# Substitutions in an antibody Fv against a cold shock protein

Our target is a cold shock CspA family protein from Sphingomonas: MERHGMFETGKVKWYNECKGVGFITPDAGGEDVPFRLPAMHAAGIKTVAEGQRLAFEARIGNRGLEAVAIKLA

Our starting Fv, with its heavy (H:) and light (L:) chains each numbered sequentially, is: VH: QVQLQESGPGLVKPSETLSLTCAVSGYSISGWYDDGWIRQPPGKGLEWIGSILLGEITNYNPSLKSRVTISVDTSKNQFSLKLSSVTAADTAVYYCAGGRGGSDYFDNWGQGTLVTVSS VL: QSVLTQPPSVSAAPGQKVTISCSGSSSNIGRSEVSWYQQLPGTAPKLLIYDNNKRPSGIPDRFSGSKSGTSATLGITGLQTGDEADYYCGTRESDFLWVFGGGTKLEIK

Predicted starting complex, target first:
């Protein structure tokens, strides 16, 4: 299970609903990880608040590291 | 080897539009970088004007918002400032600066360019 | 009125230490990480401290930062004449807005 744990945990640093972008501060440290509205919609998440805990899967894309999947932790 | 460099006219007439460009090397402005403009009137402090994230998401100082446009040219890796309807109060050194997206700091600054609004 | 309040100036002798305060609110320093910038005369600002207390490569450890509640402090020990500069704190006011303190002139007498 740990070997398949592509999900990390973290807290919402901020989320701007109008802009459809937010950042997660990973519990494990390192750079903040951005996420966008499509990942929230795919998870059925309507909104998030600063400090809210999320689980996320990060991947490196054309624009750099991004949370491509999120879920409530 | 991150480098930011401002360019544009050093003299602008009142009521016209101040226009500056920042050339960026060492990172992509369409990536997860927050690319910003900060100004400093002579003898005064720093004032954030605005920034652009991902080359798409703009944010402006509310006190300047009606007069500011920040845009990008991704093919040249440049971002630009337009400040309309300038007055003598807009005379300042203008800096471009970059920080990693989501961070609470600017780690790379241009050398600054003085723009004078003369009557 | 700068959103972040700094003393207009501080002074100290070479070899001494100084602290520079930055006072804000729950909407900025109370929720966001603080950075500090050094501006030597005639030059661009340079990042001195980030994430409240971390130093970029090349910044000597006689520069330190801390944050408590809605206030932040820059500490400089072993003052040198080359430290004479303006110092600014900065942080996010909300998700996307940036604010700077009014600046503190450090004079070395």
């Amino acid at each position: 299970m740990e070997r398949h744990g592509m999900f990390e945990t973290g807290k919402v640093k901020w989320y701007n609903e109008c802009k459809g972008v937010g950042f997660i501060t990973p519990d494990a440290g390192g750079e903040d990880v951005p996420f966008r509205l499509p990942a929230m919609h795919a998870a059925g998440i309507k909104t998030v608040a600063e400090g809210q805990r999320l689980a996320f899967e990060a991947r490196i894309g054309n624009r750099g590291l991004e949370a491509v999947a999120i879920k409530l932790a | 080897q991150v480098q930011l460099q401002e360019s544009g006219p050093g003299l602008v007439k009142p009521s016209e539009t101040l226009s500056l460009t920042c050339a960026v090397s060492g990172y992509s402005i369409s990536g997860w970088y927050d690319d910003g403009w900060i100004r400093q009137p002579p003898g005064k402090g720093l004032e954030w004007i605005g920034s652009i994230l991902l080359g798409e998401i703009t944010n402006y100082n509310p006190s300047l918002k009606s007069r500011v446009t920040i845009s990008v040219d991704t093919s040249k890796n440049q971002f630009s400032l337009k400040l309309s309807s300038v007055t003598a109060a807009d005379t300042a050194v203008y800096y471009c600066a970059g920080g990693r997206g989501g961070s609470d700091y600017f780690d790379n600054w241009g050398q600054g360019t003085l723009v004078t609004v003369s009557s | 009125q700068s959103v972040l309040t700094q003393p207009p100036s501080v002074s100290a002798a070479p070899g001494q230490k100084v602290t520079i305060s930055c006072s804000g609110s729950s909407s900025n320093i109370g929720r966001s990480e603080v950075s500090w910038y050094q501006q030597l005369p005639g030059t661009a600002p340079k990042l001195l401290i980030y994430d409240n207390n971390k130093r970029p490569s090349g910044i000597p450890d006689r520069f330190s930062g801390s944050k408590s509640g809605t206030s932040a402090t820059l500490g400089i020990t072993g003052l040198q004449t080359g430290d004479e500069a303006d110092y600014y704190c900065g942080t996010r006011e909300s998700d996307f807005l940036w604010v700077f303190g009014g600046g503190t002139k450090l004079e070395i007498k």

Every structure and binding effect here is a computed estimate that only experiments could confirm.

## H:N59R

We begin with H:N59R, which is predicted to be damaging. H:Asn59, in CDR-H2, only grazes the target's Lys19, and with arginine there the Fv cannot be placed reliably. Repulsion between two positive charges may be the cause. The starting design remains our incumbent, the best so far.

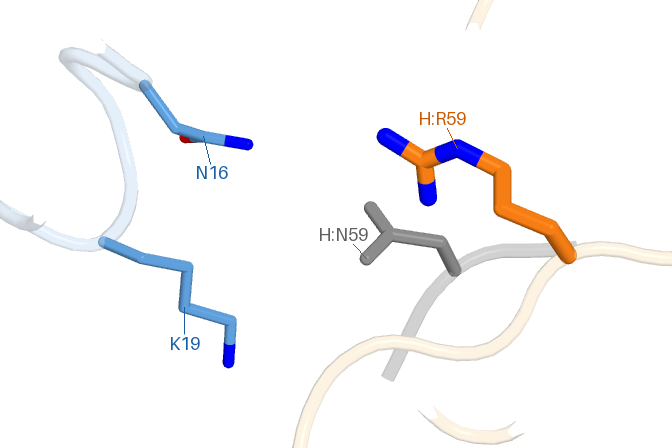
H:N59R beside Asn16 and Lys19, with the old side chain gray, the new one orange and target residues blue. Dashes in these pictures mark polar contacts in a single prediction; the description keeps to bonds found in a majority of the models.

## H:G31R, H:L54I and H:I57E

Combining H:G31R, H:L54I and H:I57E is also predicted to be damaging. In the incumbent, H:Gly31 lies near target Arg63, H:Leu54 makes a backbone hydrogen bond to it, and H:Ile57 rests against target Lys19 and Val21. The mutant's position is uncertain. Arginine beside arginine, or a carboxylate against valine, could be costly, but we cannot separate the effects.

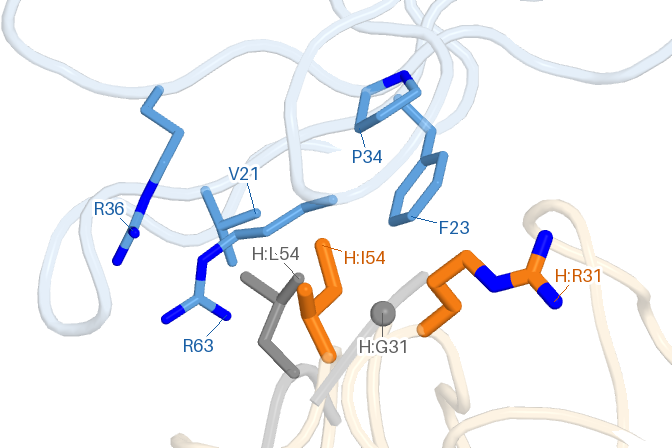
H:G31R and H:L54I laid onto the incumbent's pose, near target Val21, Phe23, Pro34, Arg36 and Arg63.

## H:W32I and H:E56D

The pair H:W32I and H:E56D is predicted to be advantageous. In CDR-H1, H:Trp32 spreads across target Val21, Phe23, Pro34 and their neighbors, and shares a backbone hydrogen bond with Arg63. The smaller isoleucine sits against Glu31, Pro34 and Leu65, while H:Leu54 gains contact with Pro34. H:Asp56 keeps the salt bridges to target Arg36 and Arg63 on a shorter arm. Perhaps the loops now settle more comfortably; both substitutions enter the incumbent.

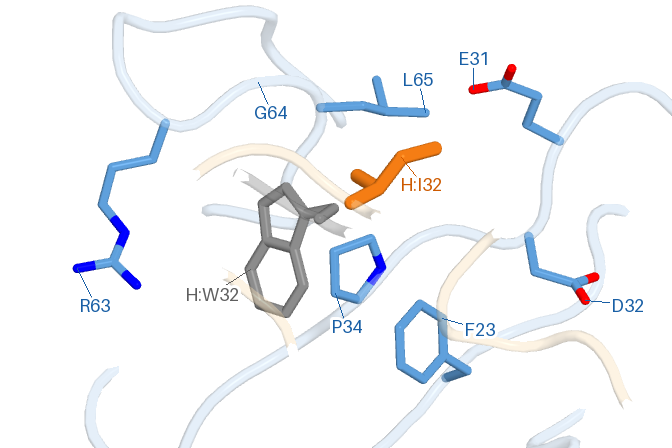
H:W32I among target residues including Phe23, Glu31, Pro34, Arg63 and Leu65.

## H:I32A and H:G101M

For H:I32A with H:G101M, the predicted effect is damaging. No dependable complex emerges, so we reason from the incumbent. Alanine removes much of the side chain that meets target Pro34 and Leu65, and methionine may crowd the spot where CDR-H3 skims Trp14 and Phe23.

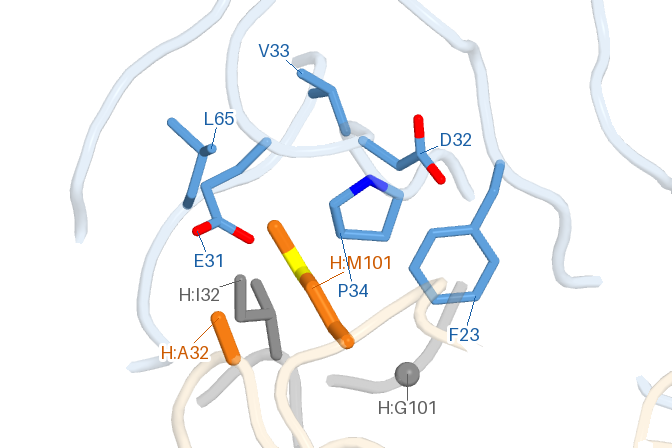
H:I32A and H:G101M with target Phe23, Glu31 through Pro34, and Leu65.

## H:R100Q, H:S103G and L:D95K

Together, H:R100Q, H:S103G and L:D95K are predicted to be tolerated. Glutamine gives up the H:Arg100 salt bridge to target Glu31, while L:Lys95 forms one with Glu50 and stays against Trp14. H:Gly103, like the serine, hardly reaches target Lys13. One bridge may compensate for the other, and with no net gain we keep the incumbent.

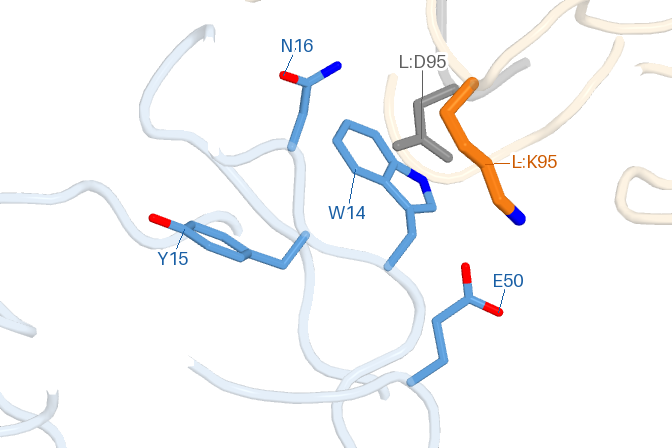
L:D95K beside target Trp14, Tyr15, Asn16 and Glu50.

## H:I57V

On its own, H:I57V is predicted to be neutral. Valine is a carbon smaller but still branched and nonpolar, and it preserves the CDR-H2 contacts with target Lys19 and Val21. The extra carbon seems dispensable, though the incumbent retains isoleucine.

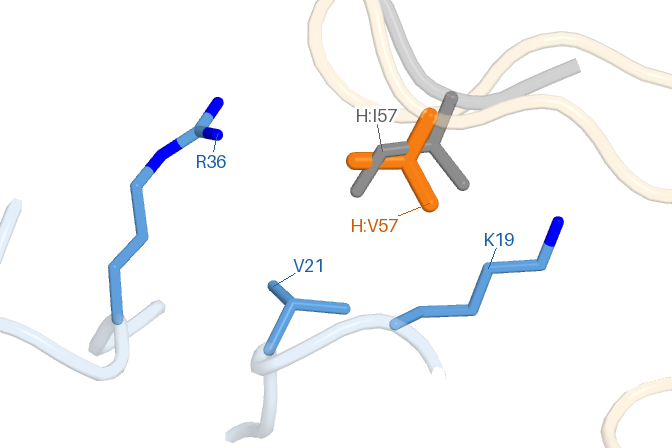
H:I57V with target Lys19, Val21 and Arg36.

## H:L54R, H:R100K and L:F96E

The mutant carrying H:L54R, H:R100K and L:F96E is predicted to be severely damaging. It has no trustworthy placement, and each substitution is suspect. H:Leu54 touches target Pro34 and Arg36, an awkward setting for another positive charge. Lysine may not reproduce the geometry of H:Arg100 at target Glu31. Glutamate removes the L:Phe96 ring from target Trp14, Asn16, Lys19 and Val21.

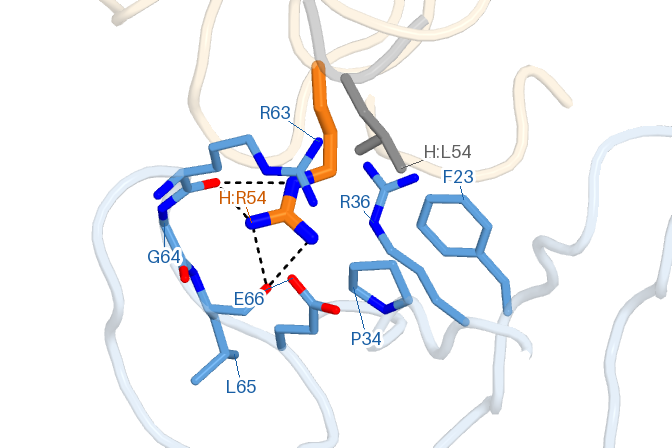
H:L54R near target Phe23, Pro34, Arg36 and Arg63 through Glu66.

## H:I32M

We next take H:I32M, predicted to be tolerated without benefit. Methionine keeps the contacts with target Pro34 and Leu65 and exchanges Glu31 for Gly64. This patch apparently accepts either medium-sized hydrophobic side chain, and isoleucine stays.

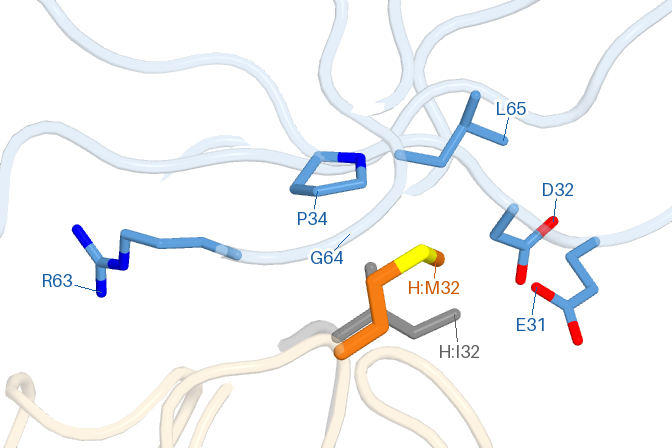
H:I32M among target residues including Glu31, Pro34, Gly64 and Leu65.

## H:T58D and H:G102I

Pairing H:T58D with H:G102I is predicted to be damaging. Both original residues make backbone hydrogen bonds, to target Lys19 and Lys13 respectively, and both bonds disappear. H:Ile102 does reach target Lys13, Trp14, Phe23 and Asp32, but H:Ile32 loses Leu65, L:Asp95 loses Trp14 and L:Phe96 loses Val21. New local contact seems to come at the expense of the wider fit.

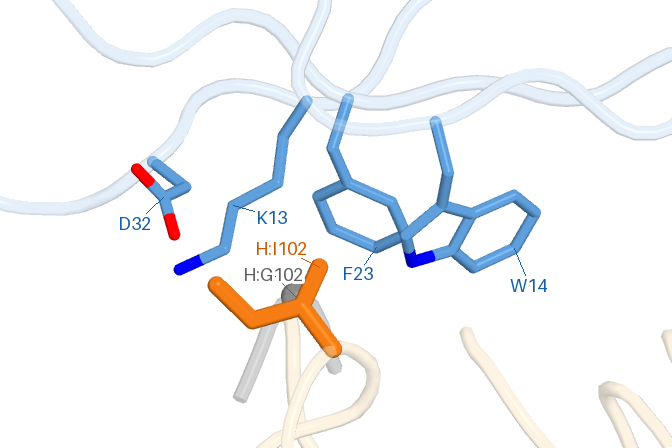
H:G102I with target Lys13, Trp14, Phe23 and Asp32.

## H:L54F

H:L54F, too, is predicted to be damaging. The CDR-H2 phenylalanine keeps leucine's contacts with target Pro34 and Arg36 and adds Val21, while H:Gly102 gains a backbone hydrogen bond to Trp14. These contacts do not explain the result, so be wary of equating more contact with improvement.

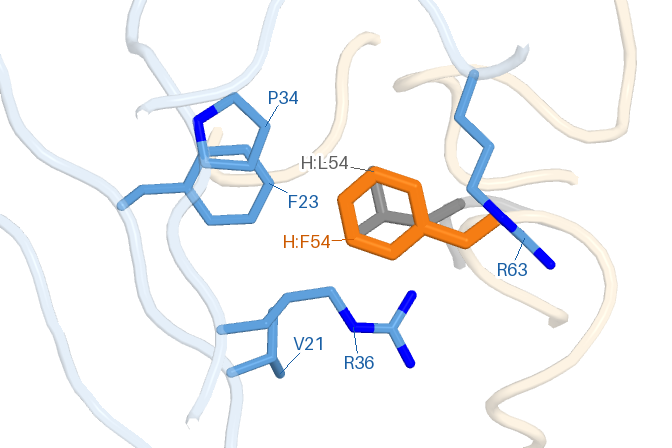
H:L54F near target Val21, Phe23, Pro34, Arg36 and Arg63.

## H:D56N

The single substitution H:D56N is predicted to be damaging. Aspartate bridges target Arg36 and Arg63, whereas asparagine only brushes them. Because the two side chains are nearly the same size, we can reasonably infer that the negative charge matters.

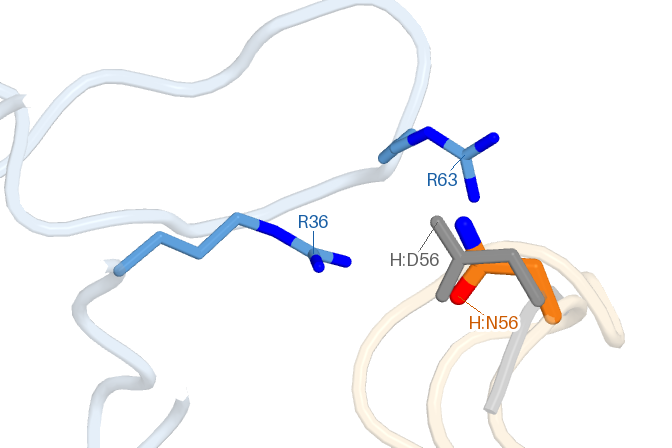
H:D56N with target Arg36 and Arg63.

## H:I32M, H:G102W and L:D95V

With H:I32M, H:G102W and L:D95V, the predicted effect is strongly damaging. The complex is too uncertain to read contacts from. H:Met32 is tolerated alone, so suspicion falls on the others: tryptophan may not fit where H:Gly102 bonds to target Lys13, and valine changes the CDR-L3 surface facing Trp14.

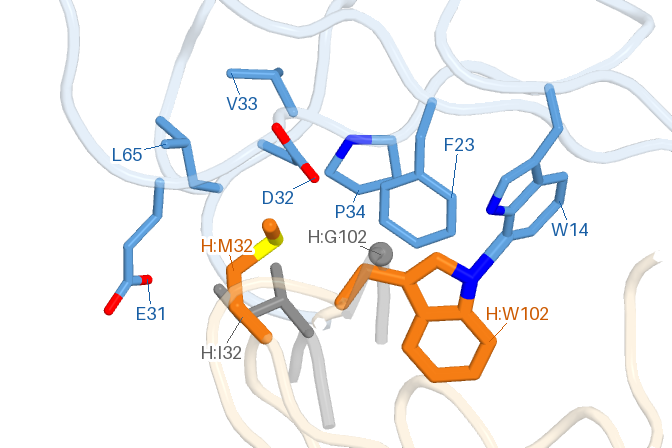
H:I32M and H:G102W near target Trp14, Phe23, Glu31 through Pro34, and Leu65.

## H:G101S

In CDR-H3, H:G101S is predicted to be damaging. Glycine lightly touches target Trp14 and Phe23; serine meets Phe23 more fully, and L:Asp95 gains contact with Asn16. Those gains offer no explanation. Possibly the loop needs glycine's backbone freedom, which would also fit the earlier mutant containing H:Met101.

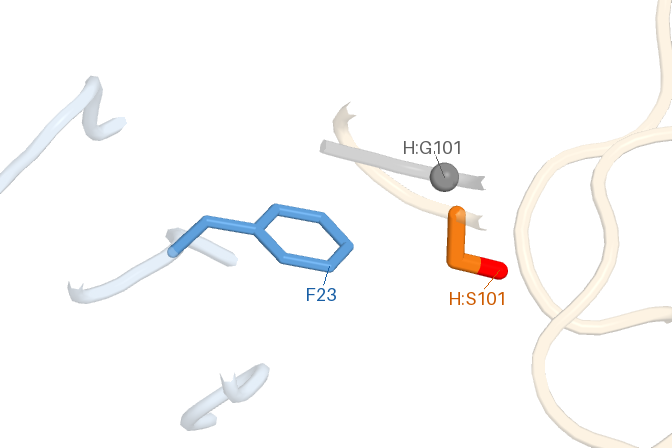
H:G101S beside target Phe23.

## H:I32G, H:D56E and L:D95S

The combination of H:I32G, H:D56E and L:D95S is predicted to be damaging. H:Glu56 still bridges both target arginines, and L:Ser95 still meets Trp14. Glycine, however, forfeits the H:Ile32 contacts with target Glu31, Pro34 and Leu65, leaving a glancing touch on Arg63. That loss is the likeliest cause, although it is not isolated.

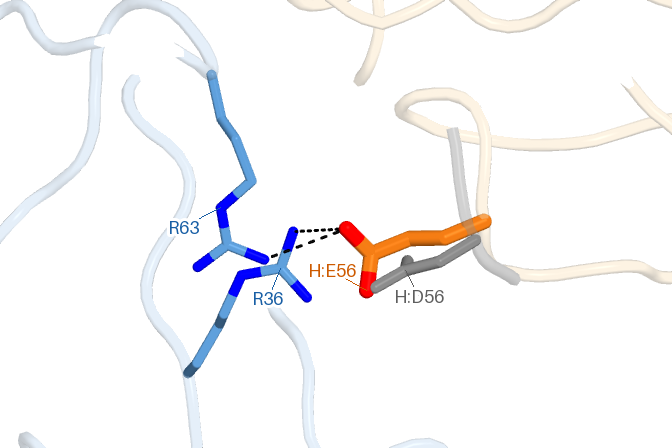
H:D56E with target Arg36 and Arg63.

## H:G102A

H:G102A is predicted to be strongly advantageous. Alanine keeps glycine's backbone hydrogen bond to target Lys13 and adds contact with Phe23 and Asp32, although H:Leu53 lets go of Phe23. A methyl group seems to fill the available space without the disruption seen in the mutant containing H:Ile102. This becomes our incumbent.

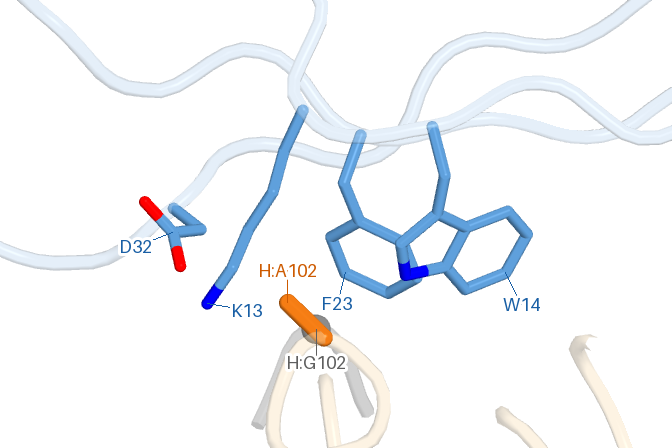
H:G102A with target Lys13, Trp14, Phe23 and Asp32.

## H:G31Y, H:D34H and H:A102Y

Introducing H:G31Y, H:D34H and H:A102Y is predicted to be severely damaging. H:Tyr31 reaches target Gly64. H:Tyr102 keeps the Lys13 bond and lies against Trp14 and Phe23 but loses Asp32, while H:Leu53 and H:Leu54 gain Phe23. Neither H:Asp34 nor its replacement steadily touches the target. The contacts hardly explain so large a setback; H:Tyr102 may strain the fit, or histidine may disturb the Fv internally.

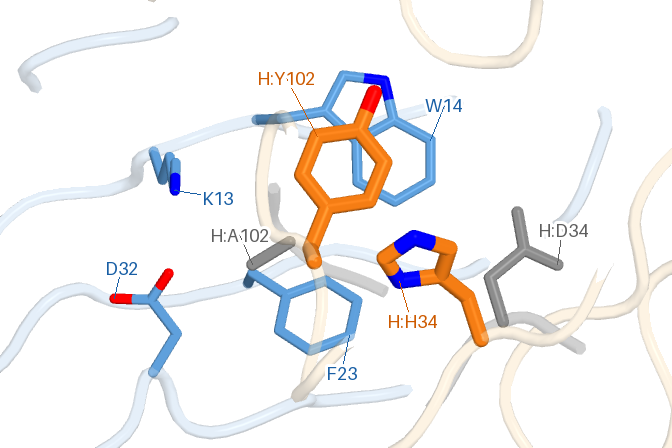
H:A102Y and H:D34H, shown with target Lys13, Trp14, Phe23 and Asp32.

## L:D95T

In CDR-L3, L:D95T is predicted to be tolerated. Aspartate touches target Trp14 and, in this incumbent, hydrogen-bonds to Asn16; threonine makes no lasting contact. H:Ala102 meanwhile gains contact with Lys13 and a backbone hydrogen bond to Trp14, which may offset the loss. The incumbent stands.

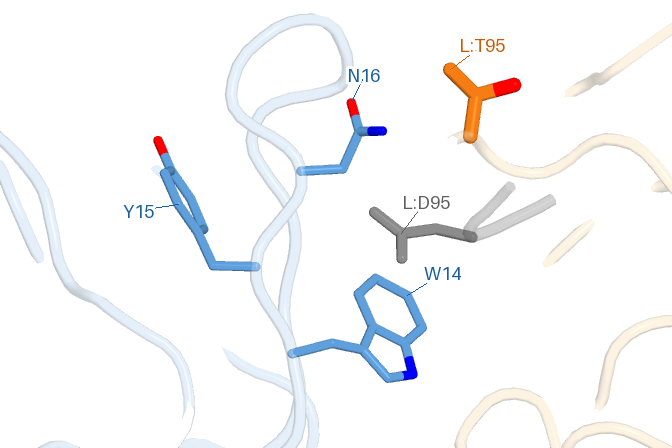
L:D95T beside target Trp14, Tyr15 and Asn16.

## H:G31Y, H:I57V and L:E93D

The mutant with H:G31Y, H:I57V and L:E93D is predicted to be advantageous. Where glycine only grazes target Arg63, H:Tyr31 lies against Gly64 and Leu65. H:Val57 keeps Lys19 and Val21, and L:Asp93, like the glutamate, has no steady target contact.

Elsewhere, H:Leu53 gains target Val21 and Phe23, and H:Ala102 gains a backbone bond to Trp14. Hydrogen bonds from H:Asn59 to Lys19 and L:Asp95 to Asn16 are lost, as is the L:Phe96 contact with Lys19. Since valine is neutral alone, tyrosine is a plausible but unproven contributor. We carry all three forward.

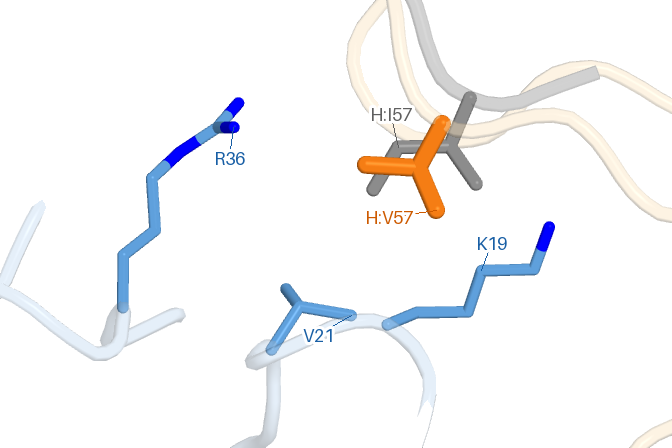
H:I57V with target Lys19, Val21 and Arg36.

## What the target wants from a binder

Our overall best design combines H:G31Y, H:W32I, H:E56D, H:I57V, H:G102A and L:E93D. It is predicted to be far better than the start, with a confidently modelled interface.

Its sequence is: VH: QVQLQESGPGLVKPSETLSLTCAVSGYSISYIYDDGWIRQPPGKGLEWIGSILLGDVTNYNPSLKSRVTISVDTSKNQFSLKLSSVTAADTAVYYCAGGRGASDYFDNWGQGTLVTVSS VL: QSVLTQPPSVSAAPGQKVTISCSGSSSNIGRSEVSWYQQLPGTAPKLLIYDNNKRPSGIPDRFSGSKSGTSATLGITGLQTGDEADYYCGTRDSDFLWVFGGGTKLEIK

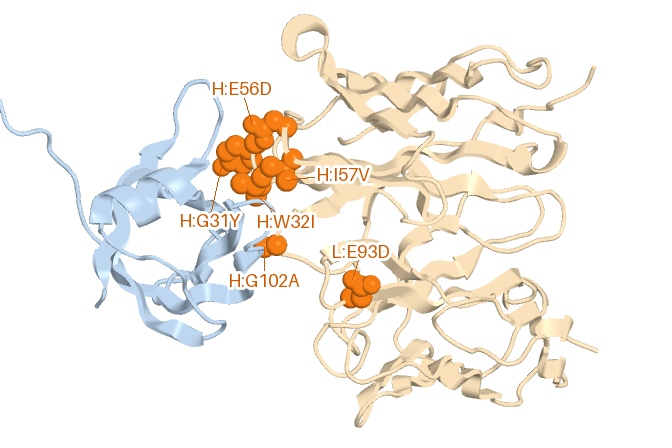
The whole final complex, with the target pale blue, the binder pale orange and side chains that differ from the start as orange spheres.

The predictions favor nonpolar side chains fitted to the target's exposed strands. Isoleucine or methionine at H:32 covers Pro34 and Leu65, with H:Tyr31 alongside. H:Leu53, H:Leu54 and valine or isoleucine at H:57 cover Val21, Phe23 and Pro34, while L:Phe96 meets Trp14, Tyr15 and Asn16. In CDR-H3 the preference is for small residues: H:Gly101, then H:Ala102, the clearest single gain.

Around that core, the predictions favor complementary charges, most clearly an acid at H:56 for target Arg36 and Arg63. H:Arg100 pairs with Glu31 and L:Arg31 with Glu50, while H:Thr58 and H:Ala102 supply backbone hydrogen bonds. Position L:95 appears more forgiving.

They argue against neutralizing H:Asp56, enlarging H:Gly101 or putting phenylalanine at H:54. Less directly, the combined mutants warn against bulk at H:102, a very small residue at H:32, and charges in place of the hydrophobic contacts.